Edits to a nanobody modelled against a DUF6538 domain-containing protein

The starting design was a 117-residue nanobody that sat against a largely helical face of a DUF6538 domain-containing protein from Aquitalea sp. LB_tupeE. All structures and outcomes here came from computer prediction, and real binding may differ.

Target sequence: MSKTAHVVRRGAVYYYRLRVPADLLEHYGKDEIIFSLKTKDAAEAKLKAADEGLRLQGEFSVLRQAMKANLVSGLTP

Starting nanobody: QVQLQESGGGLVQPGGSLRLSCAASGSISGILLMGWYRQAPGKQRELVAAIFSRGPTYYADSVKGRFTISRDNAKNTVYLQMNSLKPEDTAVYYCTAREFDDYDPYWGQGTQVTVSS

Predicted structure:
């Protein structure tokens, strides 16, 4: 049985943890996104993690679309 | 904590222009992304434009070529220049921001934009 995806416990508090996709690494500046879910309750953590996961996937999609648009507009190093 | 204050909304005729501003203040550790959502009555809130700290900008297809998002990092302020406005752009426009180390987004109170002849 898999555990709640991307949820880790640090002491009494639950955290969201996700490896940054390779194509987005330079924009985030880190290998992982990790932040507190601000709860000591496992059931609440599960719900918050599902919400945060959906938001983060949307953010990745928006960033990827923005990267494509900027390449087309002639942004060159 | 970050507070967001929008300004620049109003009533304008079709074909007109408005410039929205959103100033971020408070205890700011680093903003990854700022952007604008809009919501018309009876419709879902939609992302209009966003700007990431490293430069990439995003525009919804419905506003490409007419709206420009920009950011003044010294003032922690994002702008939305809205040109060639149409009645379908009528909505409440909400500023949003997200910090690098805090996934919870911040929202402004919204500013009304009305495009009517």
């Amino acid at each position: 049985m898999s555990k709640t995806a991307h949820v880790v416990r640090r002491g009494a508090v639950y955290y969201y943890r996700l490896r940054v996709p390779a194509d987005l690494l330079e924009h985030y500046g880190k290998d992982e996104i990790i932040f507190s879910l601000k709860t000591k309750d496992a059931a609440e953590a599960k719900l918050k993690a599902a919400d945060e996961g959906l938001r983060l996937q949307g953010e990745f999609s928006v960033l990827r679309q923005a990267m494509k648009a900027n390449l087309v507009s002639g942004l060159t190093p | 904590q970050v507070q967001l204050q929008e300004s620049g909304g109003g009533l304008v005729q079709p074909g007109g222009s408005l410039r929205l501003s959103c100033a971020a203040s408070g205890s700011i550790s680093g903003i990854l992304l700022m952007g604008w959502y809009r919501q018309a009555p009876g419709k879902q809130r939609e992302l209009v434009a966003a700007i990431f700290s490293r430069g990439p900008t995003y525009y919804a297809d419905s506003v490409k070529g007419r709206f420009t998002i920009s950011r003044d990092n010294a003032k922690n302020t994002v702008y939305l220049q809205m040109n060639s406005l149409k009645p379908e752009d009528t909505a409440v426009y909400y500023c949003t921001a997200r910090e690098f180390d805090d996934y919870d987004p911040y929202w402004g109170q919204g500013t009304q934009v009305t495009v009517s002849s």

Numbering is sequential along each chain, with no antibody scheme applied. In CDR1, L32 touched target Y28 and L33 touched target E59. Framework L47 and CDR2 residues F52, P56 and Y58 covered the target helix bearing V62, L63, Q65 and A66, while R54 reached target E26 and H27. In CDR3, R98, D101 and D104 formed salt bridges with target E59, K30 and K38, respectively. Each candidate was made from the incumbent, the best design so far, and compared with it.

(1) Y58N replaced a CDR2 tyrosine that lay against target V62 and Q65. Computed binding went down, and the starting design remained the incumbent. The candidate could not be placed reliably on the target. A short, polar asparagine probably could not cover the valine as the ring had.

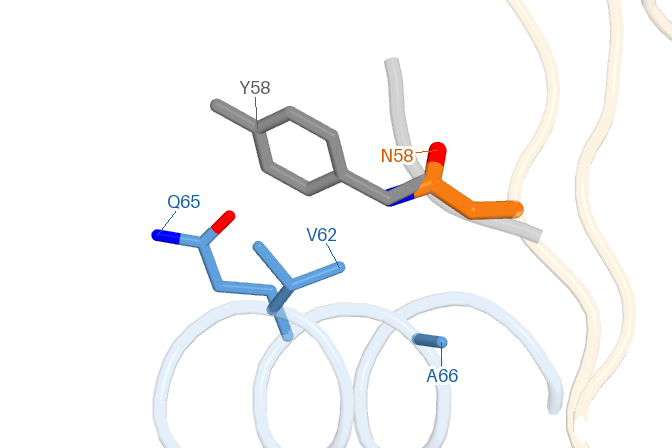
Y58N near target V62, Q65 and A66, with the old side chain gray, the new one orange and target residues blue. In every panel, a dashed line is a polar contact in that particular model; the text follows the consensus of the predictions, so the two can differ.

(2) L32S+R54L+P105T changed one residue in each CDR. L32 had touched target Y28, R54 had contacted target H27 and hydrogen-bonded to the backbone of E26, and P105 had rested on target R55. The result was a predicted loss. The binding geometry became uncertain, and no single edit could be blamed.

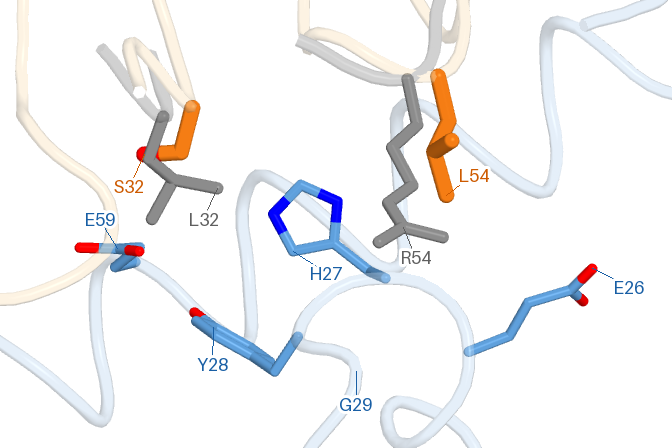
R54L and L32S near target E26, H27, Y28 and E59.

(3) P56F put an aromatic ring where the CDR2 proline met target H27, L63 and A66. A predicted loss followed, with no dependable placement of the nanobody. Phenylalanine may have been too bulky for the space between these helical residues.

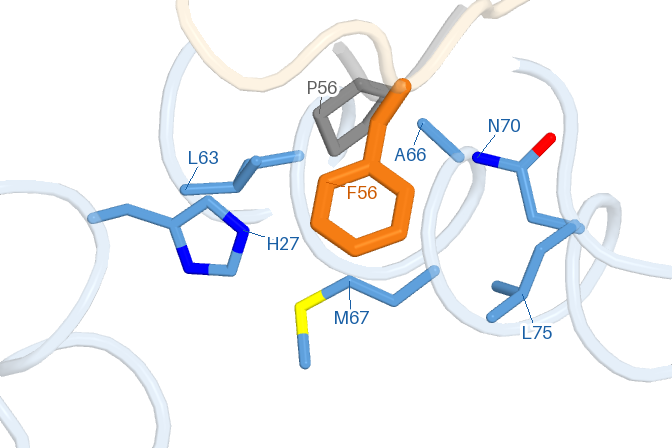
P56F among target H27, L63, A66, M67 and N70.

(4) R54K kept the positive charge of the CDR2 arginine that contacted target E26 and H27. Computed binding was essentially unchanged, and the incumbent stayed. Lysine touched H27 but not E26, while binder F100 picked up target Y28. The hydrogen bond to the E26 backbone therefore appeared dispensable.

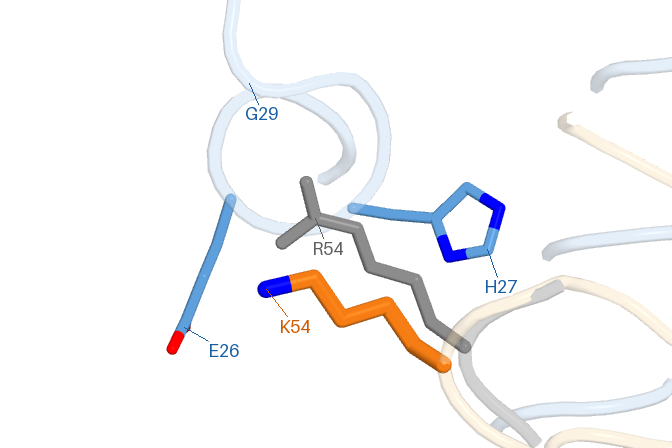
R54K beside target E26, H27 and G29.

(5) P56D introduced an acid in place of the proline lying against target H27, L63 and A66. Computed binding held about level, and the edit was not kept. Aspartate hydrogen-bonded to target H27 and N70 and touched A66 and M67. These bonds perhaps just offset the lost L63 contact and the cost of partly burying a charge.

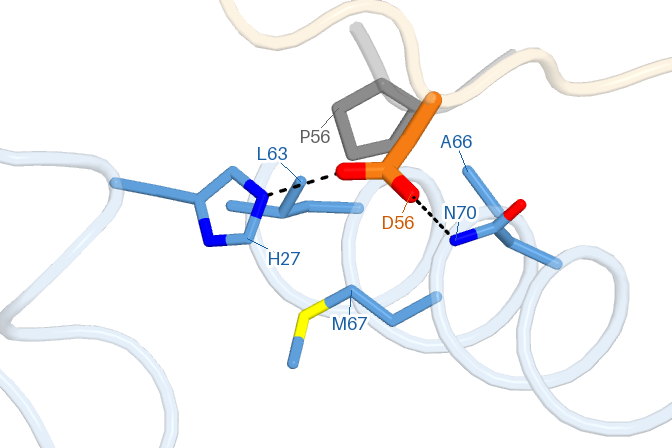
P56D among target H27, L63, A66, M67 and N70.

(6) L32F+Y103R+P105D altered CDR1 and CDR3, where the old residues had touched target Y28, F35 and R55, respectively. This gave a predicted gain, and the candidate became the incumbent. F32 spanned target Y28 and E59, R103 kept the F35 contact and added a salt bridge to E59, and D105 paired with R55. Binder F100 also met target Y28 and K30, and binder D104 no longer sat close to the like-charged target E52. Better packing and charge pairing plausibly both helped, although this candidate could not separate them.

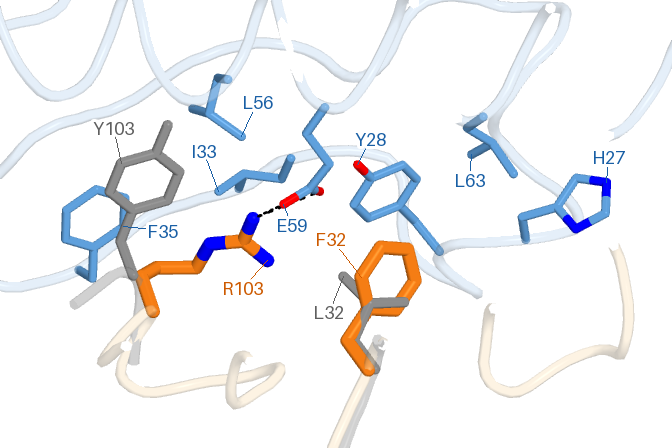
Y103R and L32F near target Y28, F35, L56 and E59.

(7) F32S removed the CDR1 ring that spanned target Y28 and E59. Computed binding fell, so F32 was retained. No trustworthy arrangement of the complex emerged, probably because serine was too small and polar to fill the space beside the target tyrosine.

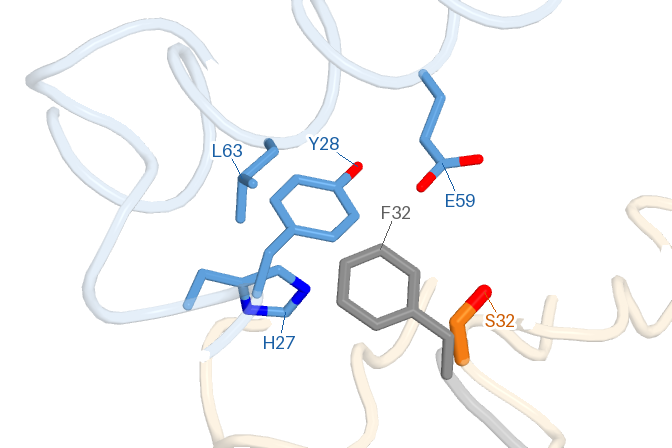
F32S near target H27, Y28, E59 and L63.

(8) F32R+F100L+D105Q replaced the ring against target Y28 and E59, a CDR3 ring against target Y28 and K30, and the acid paired with target R55. The predicted loss was large, and the nanobody's position was left unresolved. Two aromatic residues and a salt bridge had gone at once, so their shares were unknown.

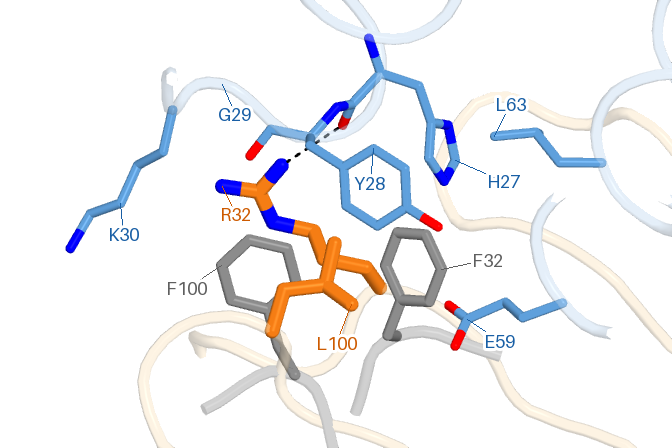
F32R and F100L near target Y28, K30 and E59.

(9) F100I exchanged the CDR3 ring touching target Y28 and K30 for a branched aliphatic side chain. Computed binding went up, and I100 was carried forward. Isoleucine touched the same two residues, so the contacts did not explain the gain.

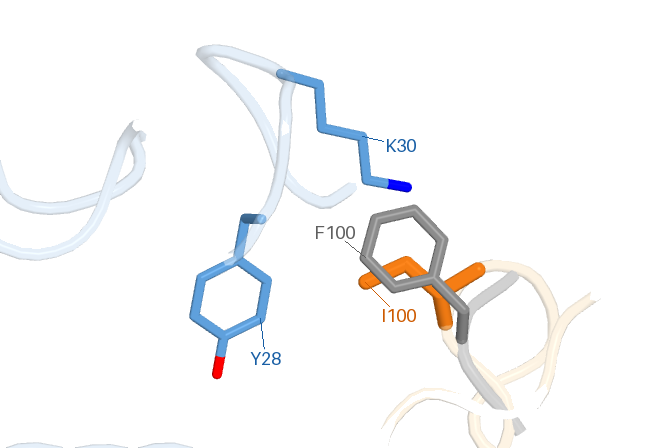
F100I beside target Y28 and K30.

(10) S53R lengthened a CDR2 residue that only grazed target H27. A predicted gain made this candidate the incumbent. Arginine itself merely brushed target H27 and Y28, while neighbouring binder R54 regained contact with target E26. The benefit may have been indirect, through a shift in the loop.

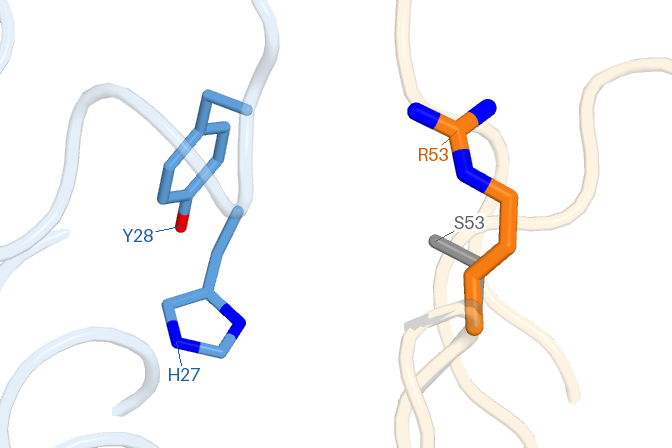
S53R beside target H27 and Y28.

(11) F32E+D101M+R103T changed three interface residues. F32 by then touched target H27, Y28 and E59, and D101 paired with target K30. R103 lay against target F35, paired with E59 and made a backbone hydrogen bond to R55. Computed binding dropped sharply, and no reliable complex was obtained. Removing two salt bridges and placing an acid near target E59 could each have contributed.

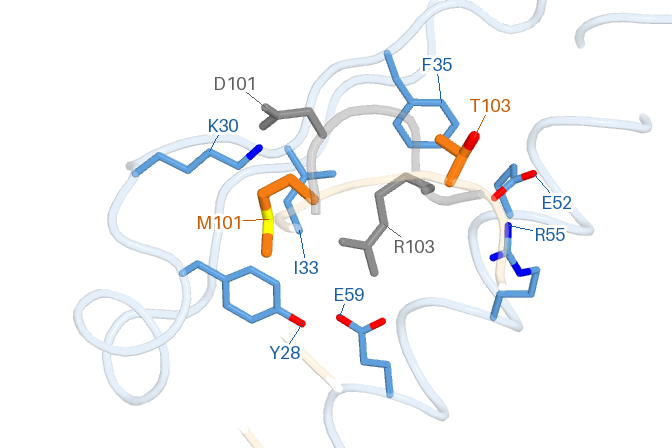
R103T and D101M near target K30, F35, R55 and E59, with the candidate overlaid on the earlier design's pose.

(12) R103Y restored the original tyrosine in place of the arginine that engaged target F35, R55 and E59. The outcome was a predicted loss, and R103 stayed. Tyrosine touched target I33, F35 and L56 and hydrogen-bonded to E59, while binder F32 lost target H27. The extra nonpolar contact apparently did not make up for the salt bridge and backbone hydrogen bond.

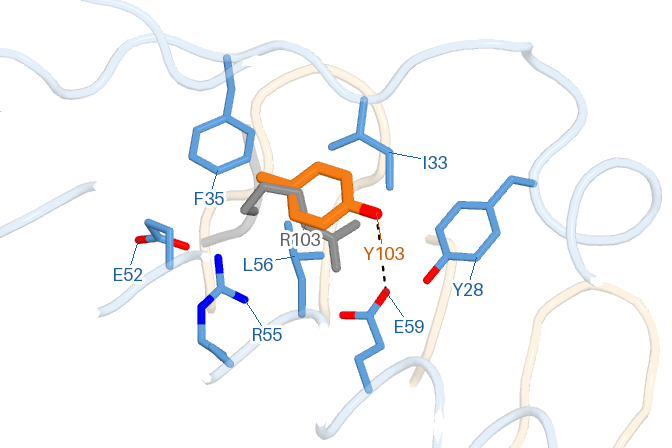
R103Y among target I33, F35, R55, L56 and E59.

(13) F52L shrank the CDR2 side chain seated on target V62 and L63. A large predicted loss resulted, with the docking no longer well defined. Leucine is also hydrophobic, so this patch seemed to need the ring's size or flat shape as well.

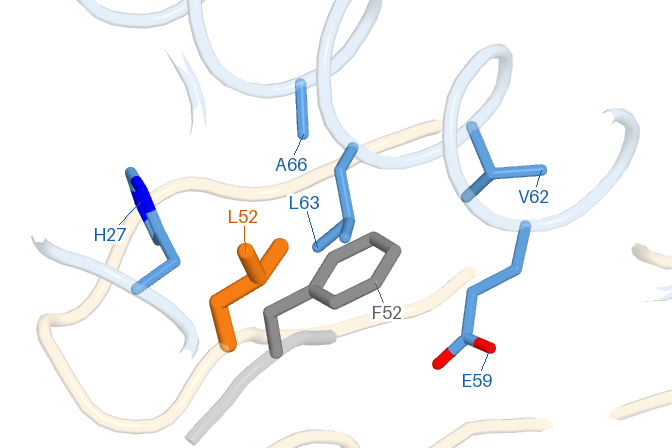
F52L near target V62, L63 and A66.

(14) F32L returned the CDR1 residue touching target H27, Y28 and E59 to its original leucine. Computed binding went down steeply, and the incumbent stood. Leucine kept Y28 and E59 but missed H27. Binder L33 also lost target E59 and binder I100 lost target Y28, although binder R54 gained a salt bridge to target E26. The ring probably helped seat its neighbours as well as making its own contacts.

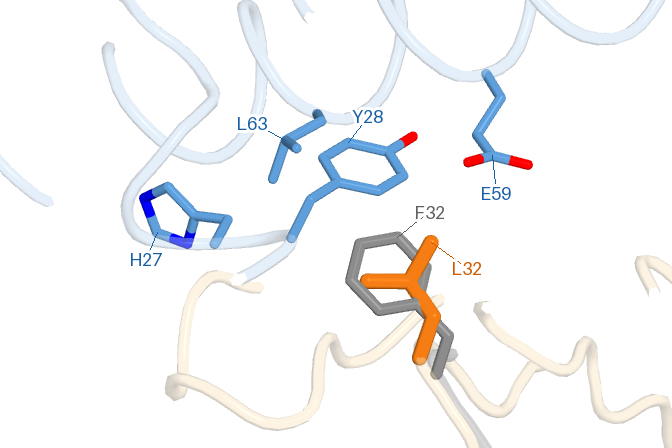
F32L near target H27, Y28, E59 and L63.

(15) R53Y+R54F+R98D replaced three arginines. R53 had skimmed target H27 and Y28, R54 had contacted target E26 and H27, and R98 had paired with target E59 while lying near the like-charged R55. The candidate showed a large predicted loss and could not be positioned with confidence. An acid facing E59 was a plausible cause, but so was crowding by two new rings in CDR2.

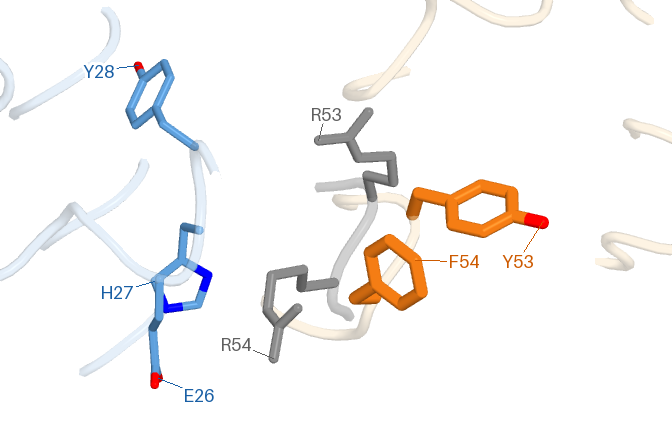
R54F and R53Y near target E26, H27 and Y28, with the candidate overlaid on the earlier design's pose.

(16) D101S removed the CDR3 charge that paired with target K30. Computed binding declined greatly, so D101 was kept. Serine made only glancing contact with target K30 and F35. Binder R98 came to rest against target R55, and binder F32 lost target H27. The salt bridge had likely anchored this part of the loop.

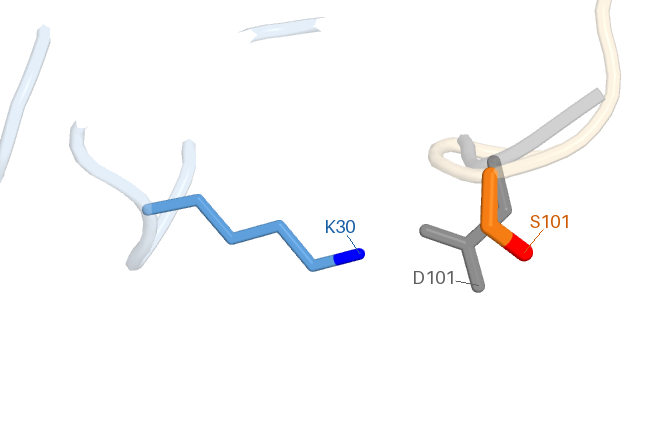
D101S beside target K30.

(17) R54T shortened the CDR2 residue that touched target E26 and H27 and hydrogen-bonded to the E26 backbone. This brought a predicted gain and a new incumbent. Threonine gave up E26 but both touched H27 and hydrogen-bonded to it. Lysine had touched H27 without benefit, so the new bond from a compact side chain may have made the difference.

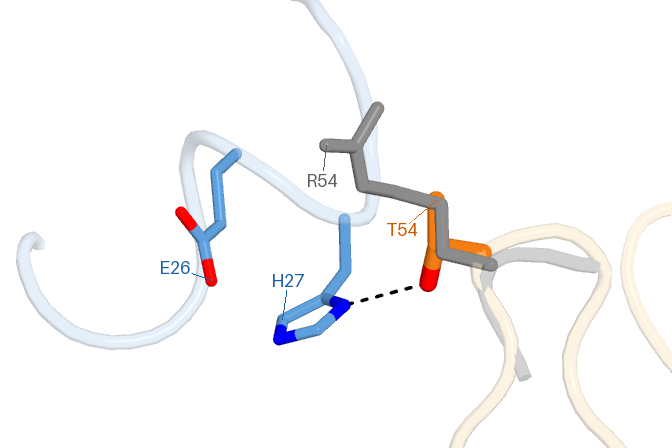
R54T beside target E26 and H27.

The best design overall was candidate 17, carrying L32F+S53R+R54T+F100I+Y103R+P105D. It showed a large predicted gain over the start, although confidence in its interface was only moderate.

Final nanobody: QVQLQESGGGLVQPGGSLRLSCAASGSISGIFLMGWYRQAPGKQRELVAAIFRTGPTYYADSVKGRFTISRDNAKNTVYLQMNSLKPEDTAVYYCTAREIDDRDDYWGQGTQVTVSS

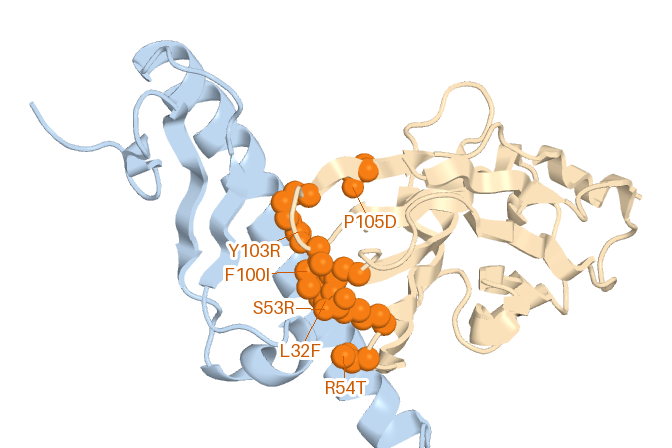
The final complex, with the target pale blue, the binder pale orange and side chains that differ from the start as orange spheres.

Against this target, the predictions favored aromatic side chains at three binder positions: F32 against target H27, Y28 and E59, F52 on target V62, L63 and A66, and Y58 on target V62 and Q65. They also favored complementary charges in CDR3, with D101 facing target K30 and R103 facing target E59. Binder R98 and D105 paired with target E59 and R55, respectively, but neither was edited alone.

Near target H27, the preferred residues were a small hydrogen-bonding threonine at binder position 54 and a compact proline or aspartate at 56. Arginine at 53 and isoleucine at 100 were favored for less clear reasons. The changes to avoid were shrinking any of the three rings, even to leucine at 32 or 52, placing a bulky ring at 56, and removing the charge at 101 or 103.